# Minibinder mutations against a Mycoplasma DUF1934 protein

The target is a DUF1934 domain-containing protein from Mycoplasma.

Target sequence: MQLEFKSIVLSNGNEFITQYTSSYTEDTEDEYIVLKFQDNKNKLQTIKISQNKVFIQDDLQLFELQYKKYCLIHYLVQNNHINFYTYLKQLLIDRNEIKIQYDLVDNLTNKTILASVEVNIKTN

Starting binder: FKLSGSIEEVVGVFKPTPDVVVFVFTDEDGEVYTYAKELDEDEPTDYEELFEFHLDDLKEFVEELEEQ

Predicted complex (target, then binder):
């Protein structure tokens, strides 16, 4: 089974596009569709998707997206606790296509957009 | 805004895709800056190593900001 991954990242006036195809596995865990595949750098990606939530995991991080809600990303760097937030703007689940659009923001007061990310996953 | 002085002000590392890392840091006034960079294939897997691997590029970016 093959998927096509495409993302667009906008940060600080720069645009980055990632696109690749990969073999994938699909499982079901409760209300989640679970996709596992290798990315274009041969690292395992796990994406869990429900009607209103997405979890994205790789070797470095695990973060949560909730539709129209801010979700905390908590880092411990050099003994400092650092908080960022994700905001899921759009989650579209079709039979063979998943679209995910989210922002990364600095805090809940300023809500400065640090990065905007669009992900499109097409399956066969 | 010296990056070696700003290392204590680095507030995060975010990796939205396999190819992109976003470093987030603040200056002495609390202004938030981002530096996004495309990753090469032999990048480290933990945040401190990833930060150290890109340190020279971050220093160059900060120097360019200081020229404004």
């Amino acid at each position: 089974m093959q998927l096509e991954f495409k993302s667009i990242v906008l940060s600080n006036g720069n645009e980055f596009i990632t696109q690749y195809t990969s073999s994938y596995t699909e499982d079901t865990e409760d209300e989640y569709i679970v996709l596992k595949f290798q990315d274009n750098k041969n690292k395992l990606q796990t994406i869990k998707i429900s009607q209103n939530k997405v979890f994205i995991q790789d070797d470095l991080q695990l973060f949560e997206l909730q539709y129209k809600k801010y979700c905390l990303i908590h880092y411990l760097v050099q003994n400092n606790h650092i908080n960022f937030y994700t905001y899921l703007k759009q989650l579209l689940i079709d039979r063979n296509e998943i679209k995910i659009q989210y922002d990364l923001v600095d805090n809940l007061t300023n809500k400065t957009i640090l990065a905007s990310v669009e992900v499109n996953i097409k399956t066969n | 805004f010296k990056l070696s002085g700003s290392i204590e002000e680095v507030v995060g590392v975010f990796k939205p895709t396999p190819d992109v890392v976003v470093f987030v840091f603040t200056d002495e006034d609390g202004e938030v800056y981002t530096y996004a960079k495309e990753l090469d294939e032999d990048e480290p897997t933990d945040y401190e190593e990833l930060f150290e691997f890109h340190l020279d590029d971050l220093k160059e970016f900060v120097e360019e900001l200081e020229e404004q």

All structures and binding outcomes here are computational predictions, and none has been measured.

## The binder's strands and neighboring positions

E9K reverses the charge of binder loop residue Glu9, whose contacts are unknown because the starting design cannot be reliably placed on the target. The variant ranks about level with the start, which remains the parent. Lys9 finds no consistent partner, which may be why its charge matters little.

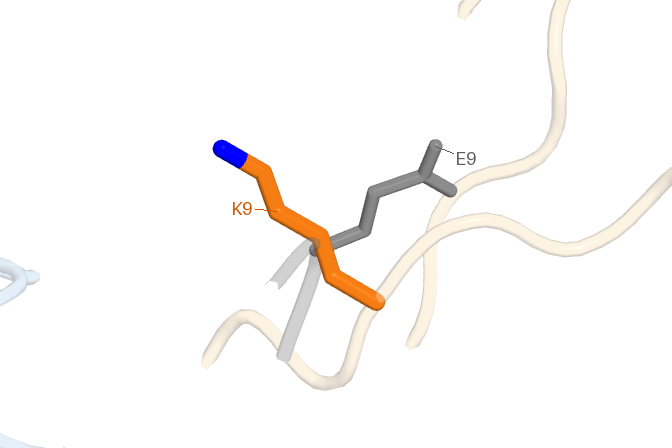
E9K, with the old side chain gray and the new one orange; target residues, blue in other close-ups, are too distant to draw. Throughout, dashed lines are the polar contacts of just the one model drawn; the text follows the consensus of the predictions, so the two can differ.

F14P puts proline in the binder's first strand, replacing Phe14, whose partners are likewise undefined. The ranking hardly moves, and the parent stays. Pro14 lies against target Phe84 and Leu104, though reaching these nonpolar residues brings no evident advantage here.

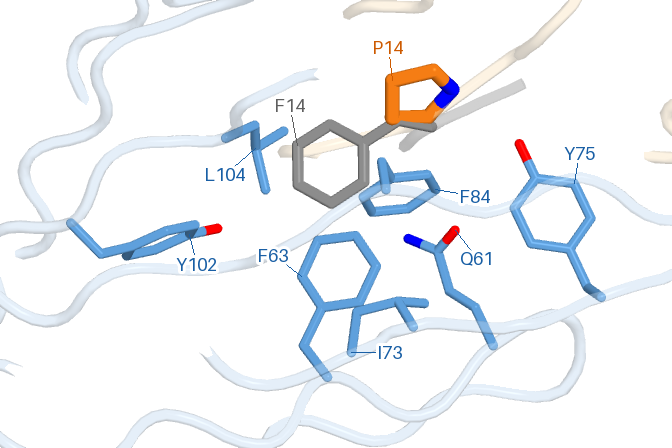
F14P among target residues including Phe63, Tyr75, Phe84 and Leu104.

F14Y adds a hydroxyl to the same ring, while Y47L replaces a helix tyrosine with leucine; neither old residue has established contacts. The calculation disfavors the pair, and it is dropped. This variant also lacks a reliable placement, so neither mutation can be singled out.

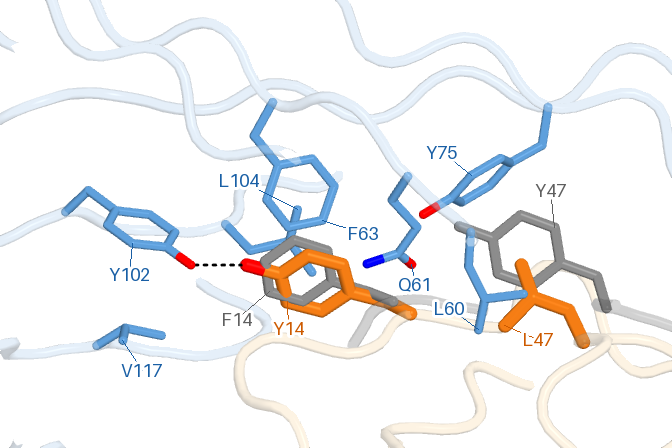
F14Y and Y47L, with target residues including Leu60, Gln61, Phe63 and Tyr75.

A36V in the third strand and D40W in a loop add hydrophobic bulk at other positions without known partners. Together they rank much like the parent and are not kept. The binder's placement is still uncertain, leaving no contacts to interpret.

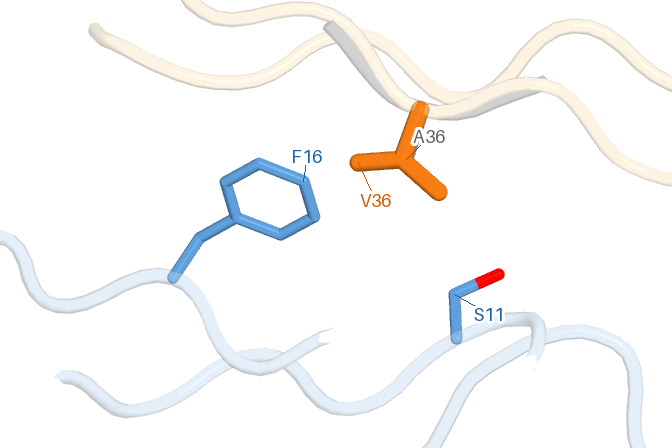
A36V beside target Ser11 and Phe16.

T26R replaces the second strand's Thr26, also without defined contacts, with a long, positively charged side chain. This variant ranks better and becomes the parent. Arg26 forms a salt bridge with target Asp106, a charge pairing that plausibly helps settle the binder in one orientation.

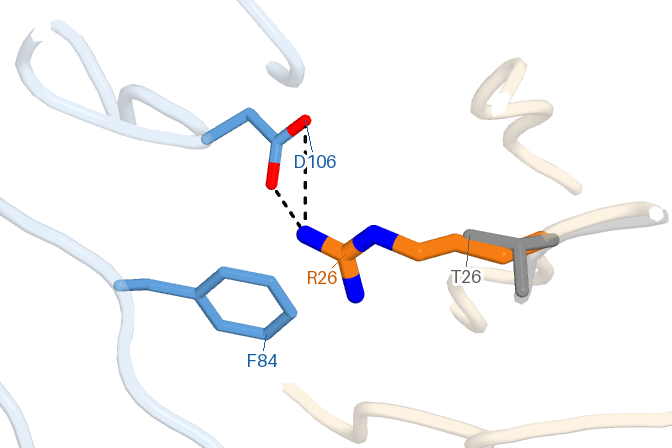
T26R with target Phe84 and Asp106.

## Around target Thr18, Leu60 and Gln61

T17S and Y47F come together. In the parent, loop residue Thr17 rests on target Thr18 and hydrogen-bonds to it, while Tyr47 lies against target Leu60 and Tyr75 and hydrogen-bonds to Gln61. The pair ranks higher, and both are carried forward. Ser17 keeps the hydrogen bond. Phe47 gives up its own but nestles among Leu60, Gln61, Tyr75 and Val77, and binder Phe14 gains target Gln61 and Ile73. Phenylalanine may better suit that largely nonpolar patch, although its contribution cannot be separated from the serine's.

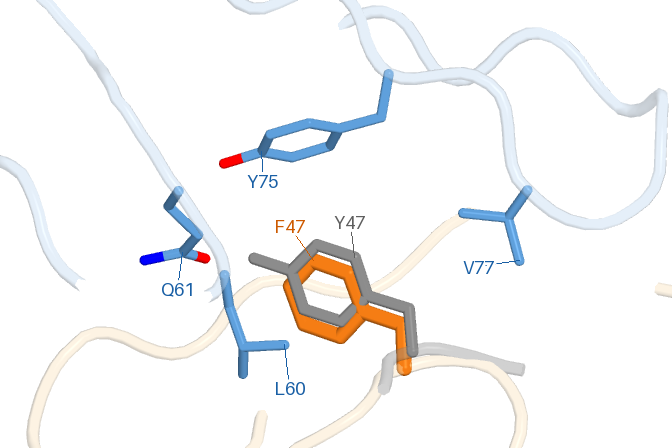
Y47F with target Leu60, Gln61, Tyr75 and Val77.

K15E reverses the charge of a loop lysine that touches target Leu60 and makes a backbone hydrogen bond to Gln61. It ranks worse, so Lys15 stays. Glu15 preserves those interactions, but binder Phe14 trades target Gln61, Phe63 and Ile73 for Phe84, Leu114 and Ala115. The charge itself may be unwelcome; the local contacts do not explain the decline.

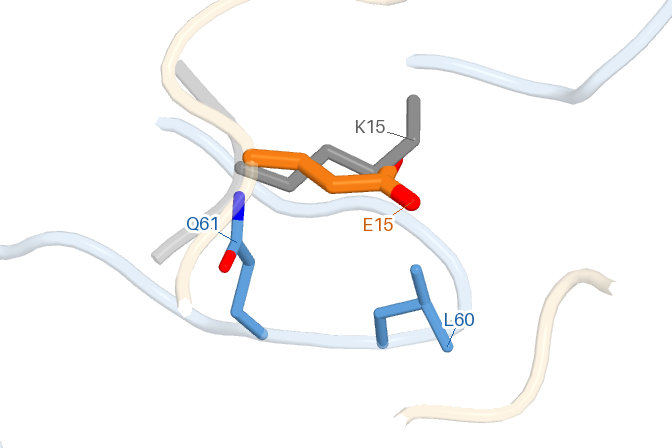
K15E next to target Leu60 and Gln61.

## The binder's second and third strands

V24L lengthens a second-strand side chain that sits against target Phe84 and Leu114. The variant ranks lower and is set aside. Leu24 reaches the same partners, while binder Thr34 loses a hydrogen bond to target Ser11. The extra bulk perhaps nudges the sheet out of position.

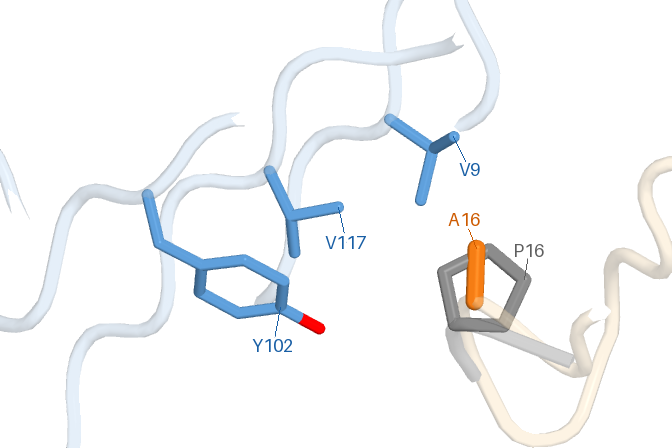
V24L with target Phe84, Leu104 and Leu114.

Y35L changes Tyr35, a third-strand residue with no lasting target contact. The calculation strongly favors it, making this the new parent. Leu35 does not engage the target either, but binder Phe14 moves from target Gln61, Phe63 and Ile73 to Phe84, Leu114 and Ala115. The benefit is probably indirect, perhaps through the binder's own packing. Phe14 shifts similarly in the disfavored K15E, so that move alone cannot account for the gain.

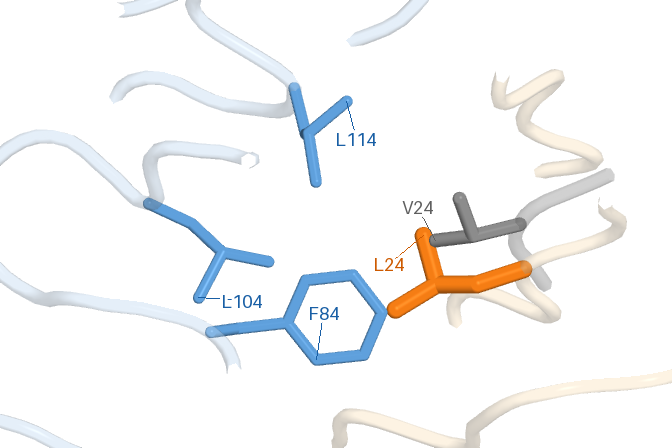
Y35L, with no target residue near enough to draw.

## Around target Thr18 and Tyr75

S17N puts a larger amide in place of the loop serine that hydrogen-bonds to target Thr18. It ranks far below the parent, which keeps Ser17. Asn17 touches and hydrogen-bonds to both target Ser7 and Thr18, yet binder Phe14 leaves Phe84, Leu114 and Ala115 for Gln61, Phe63 and Tyr102. The added polar contacts appear to come at the expense of packing elsewhere.

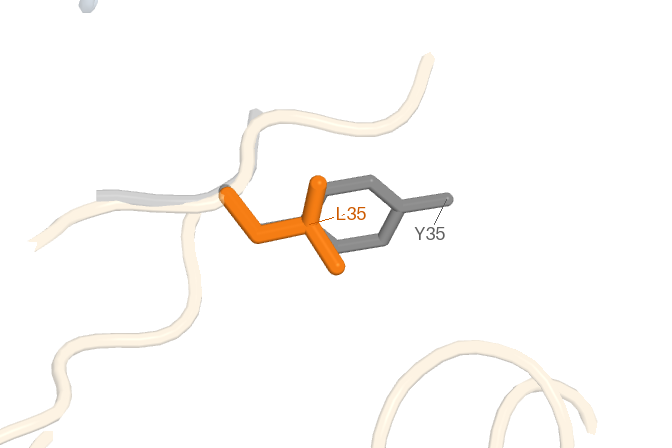
S17N with target Phe5, Ser7, Val9 and Thr18.

G12L adds a side chain to first-strand Gly12, which only grazes target Ile82. The result ranks much worse, and glycine is retained. Leu12 presses against target Tyr75, Phe84 and Leu104, but the backbone hydrogen bond from binder Val13 to Tyr75 disappears. Binder Phe1 also loses target Val77, and Phe14 loses Phe84. Leucine likely acts as a wedge where the strand needs to approach closely.

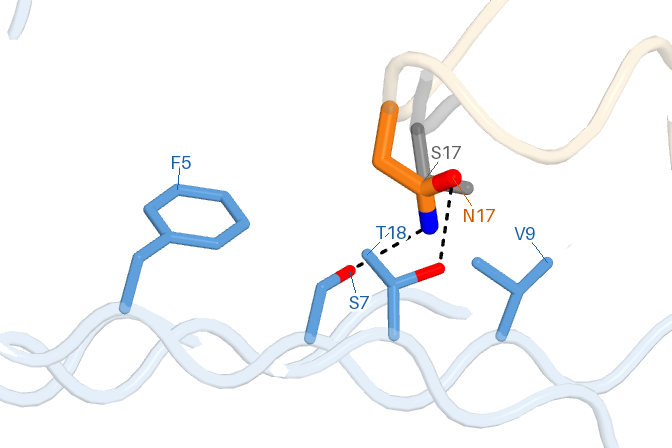
G12L with target Tyr75, Ile82, Phe84 and Leu104.

F47Q substitutes a polar amide for the helix ring that contacts target Leu60, Gln61, Tyr75 and Val77. Strongly disfavored by the calculation, it is discarded. Gln47 merely brushes Tyr75, Leu76 and Val77, and the binder again loses the Val13 hydrogen bond and Phe1's contact with Val77. Glutamine presumably lacks the broad nonpolar face that holds this side of the interface together.

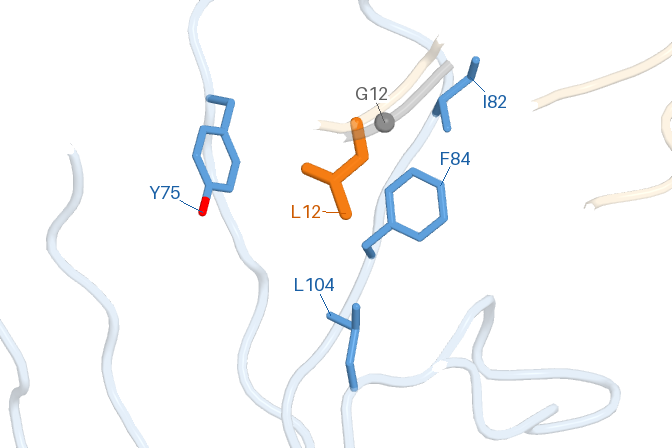
F47Q with target Leu60, Gln61, Tyr75, Leu76 and Val77.

## Around target Phe84 and Leu104

F14S removes the ring that lies across target Phe84, Leu104, Leu114 and Ala115. The variant ranks worse and is not adopted. Ser14 still touches Phe84 and hydrogen-bonds to Gln61, while binder Pro16 picks up Leu104. These gains apparently fall short of replacing the buried ring. Proline may have been tolerated here earlier because the starting design had no settled interface to lose.

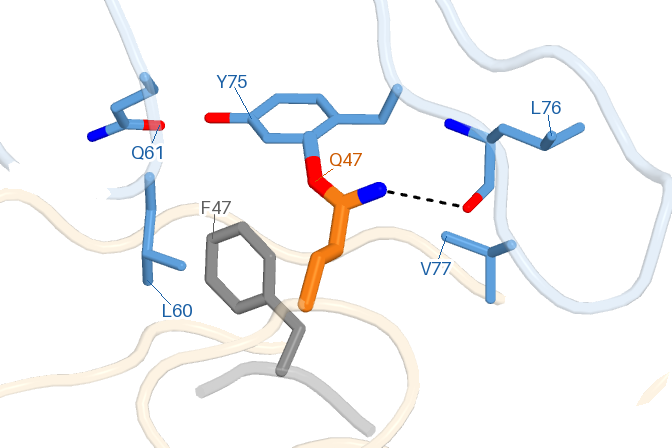
F14S among target residues including Gln61, Phe84, Leu104 and Leu114.

F14L places leucine on that same patch, and P16R replaces a loop proline resting on target Val9. The combination ranks far lower, leaving the parent unchanged. Leu14 holds Phe84 and Leu104 but misses Leu114 and Ala115. Arg16 forms a salt bridge with target Asp58 and lies along Phe63 and Tyr102. Reduced hydrophobic coverage or a looser loop could outweigh the new charge pair, but the mutations' effects are not separable.

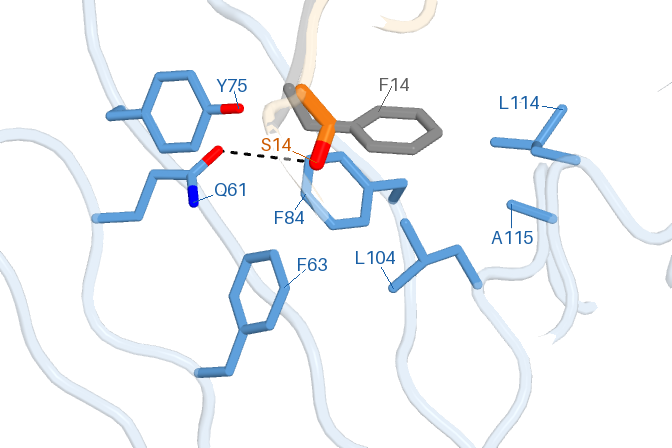
F14L and P16R, with target residues including Asp58, Phe63, Phe84 and Leu104.

## The binder's N-terminus

F1V shrinks the terminal phenylalanine, which leans on target Val77 and Asn80. The calculation heavily disfavors the mutation, so Phe1 remains. Val1 makes no persistent contact, and binder Val32 separates from target Thr112. Valine is probably too short to reach the surface that the ring covers.

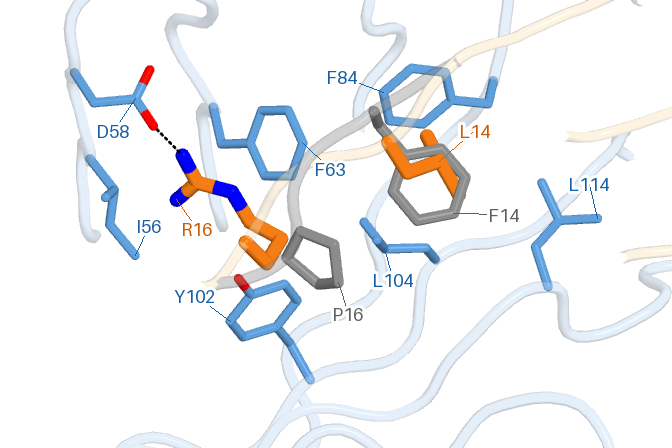
F1V, with the old binder overlaid on the new pose and no target residue close enough to draw.

## The interface as a whole

The best design carries T17S, T26R, Y35L and Y47F. It ranks far above the start and has a confidently predicted interface.

Final binder: FKLSGSIEEVVGVFKPSPDVVVFVFRDEDGEVYTLAKELDEDEPTDFEELFEFHLDDLKEFVEELEEQ

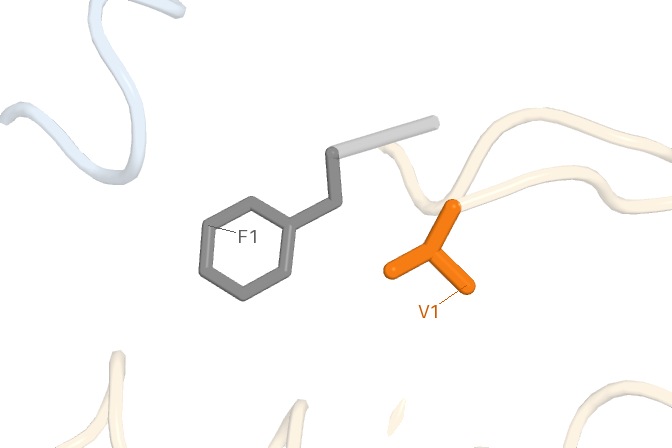
F1V from the last variant, shown with the parent laid onto the variant's pose.



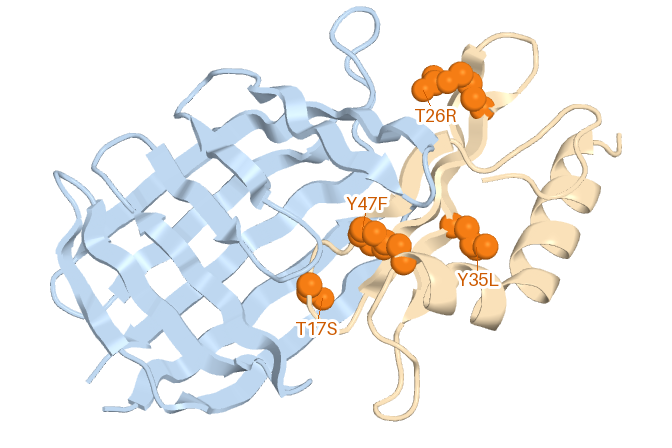
The final complex, with the target pale blue, the binder pale orange and side chains that differ from the start as orange spheres.

The predictions favor phenylalanines on the target's nonpolar surfaces: binder Phe47 against Leu60, Tyr75 and Val77, Phe14 across Phe84, Leu104, Leu114 and Ala115, and Phe1 on Val77 beside Asn80. Around them, the modelled interface pairs a positive side chain at binder position 26 with target Asp106 and a small hydroxyl side chain at 17 with target Thr18. Backbone hydrogen bonds link binder Val13 to target Tyr75 and Lys15 to Gln61.

Where the binder approaches closely, the calculation prefers compact residues: glycine over leucine at 12, valine over leucine at 24, and serine over asparagine at 17. It also prefers leucine to tyrosine at 35, away from direct contact. It disfavors a negative charge at 15, shrinking the anchoring rings or swapping them for polar groups, and adding local contacts that displace existing packing.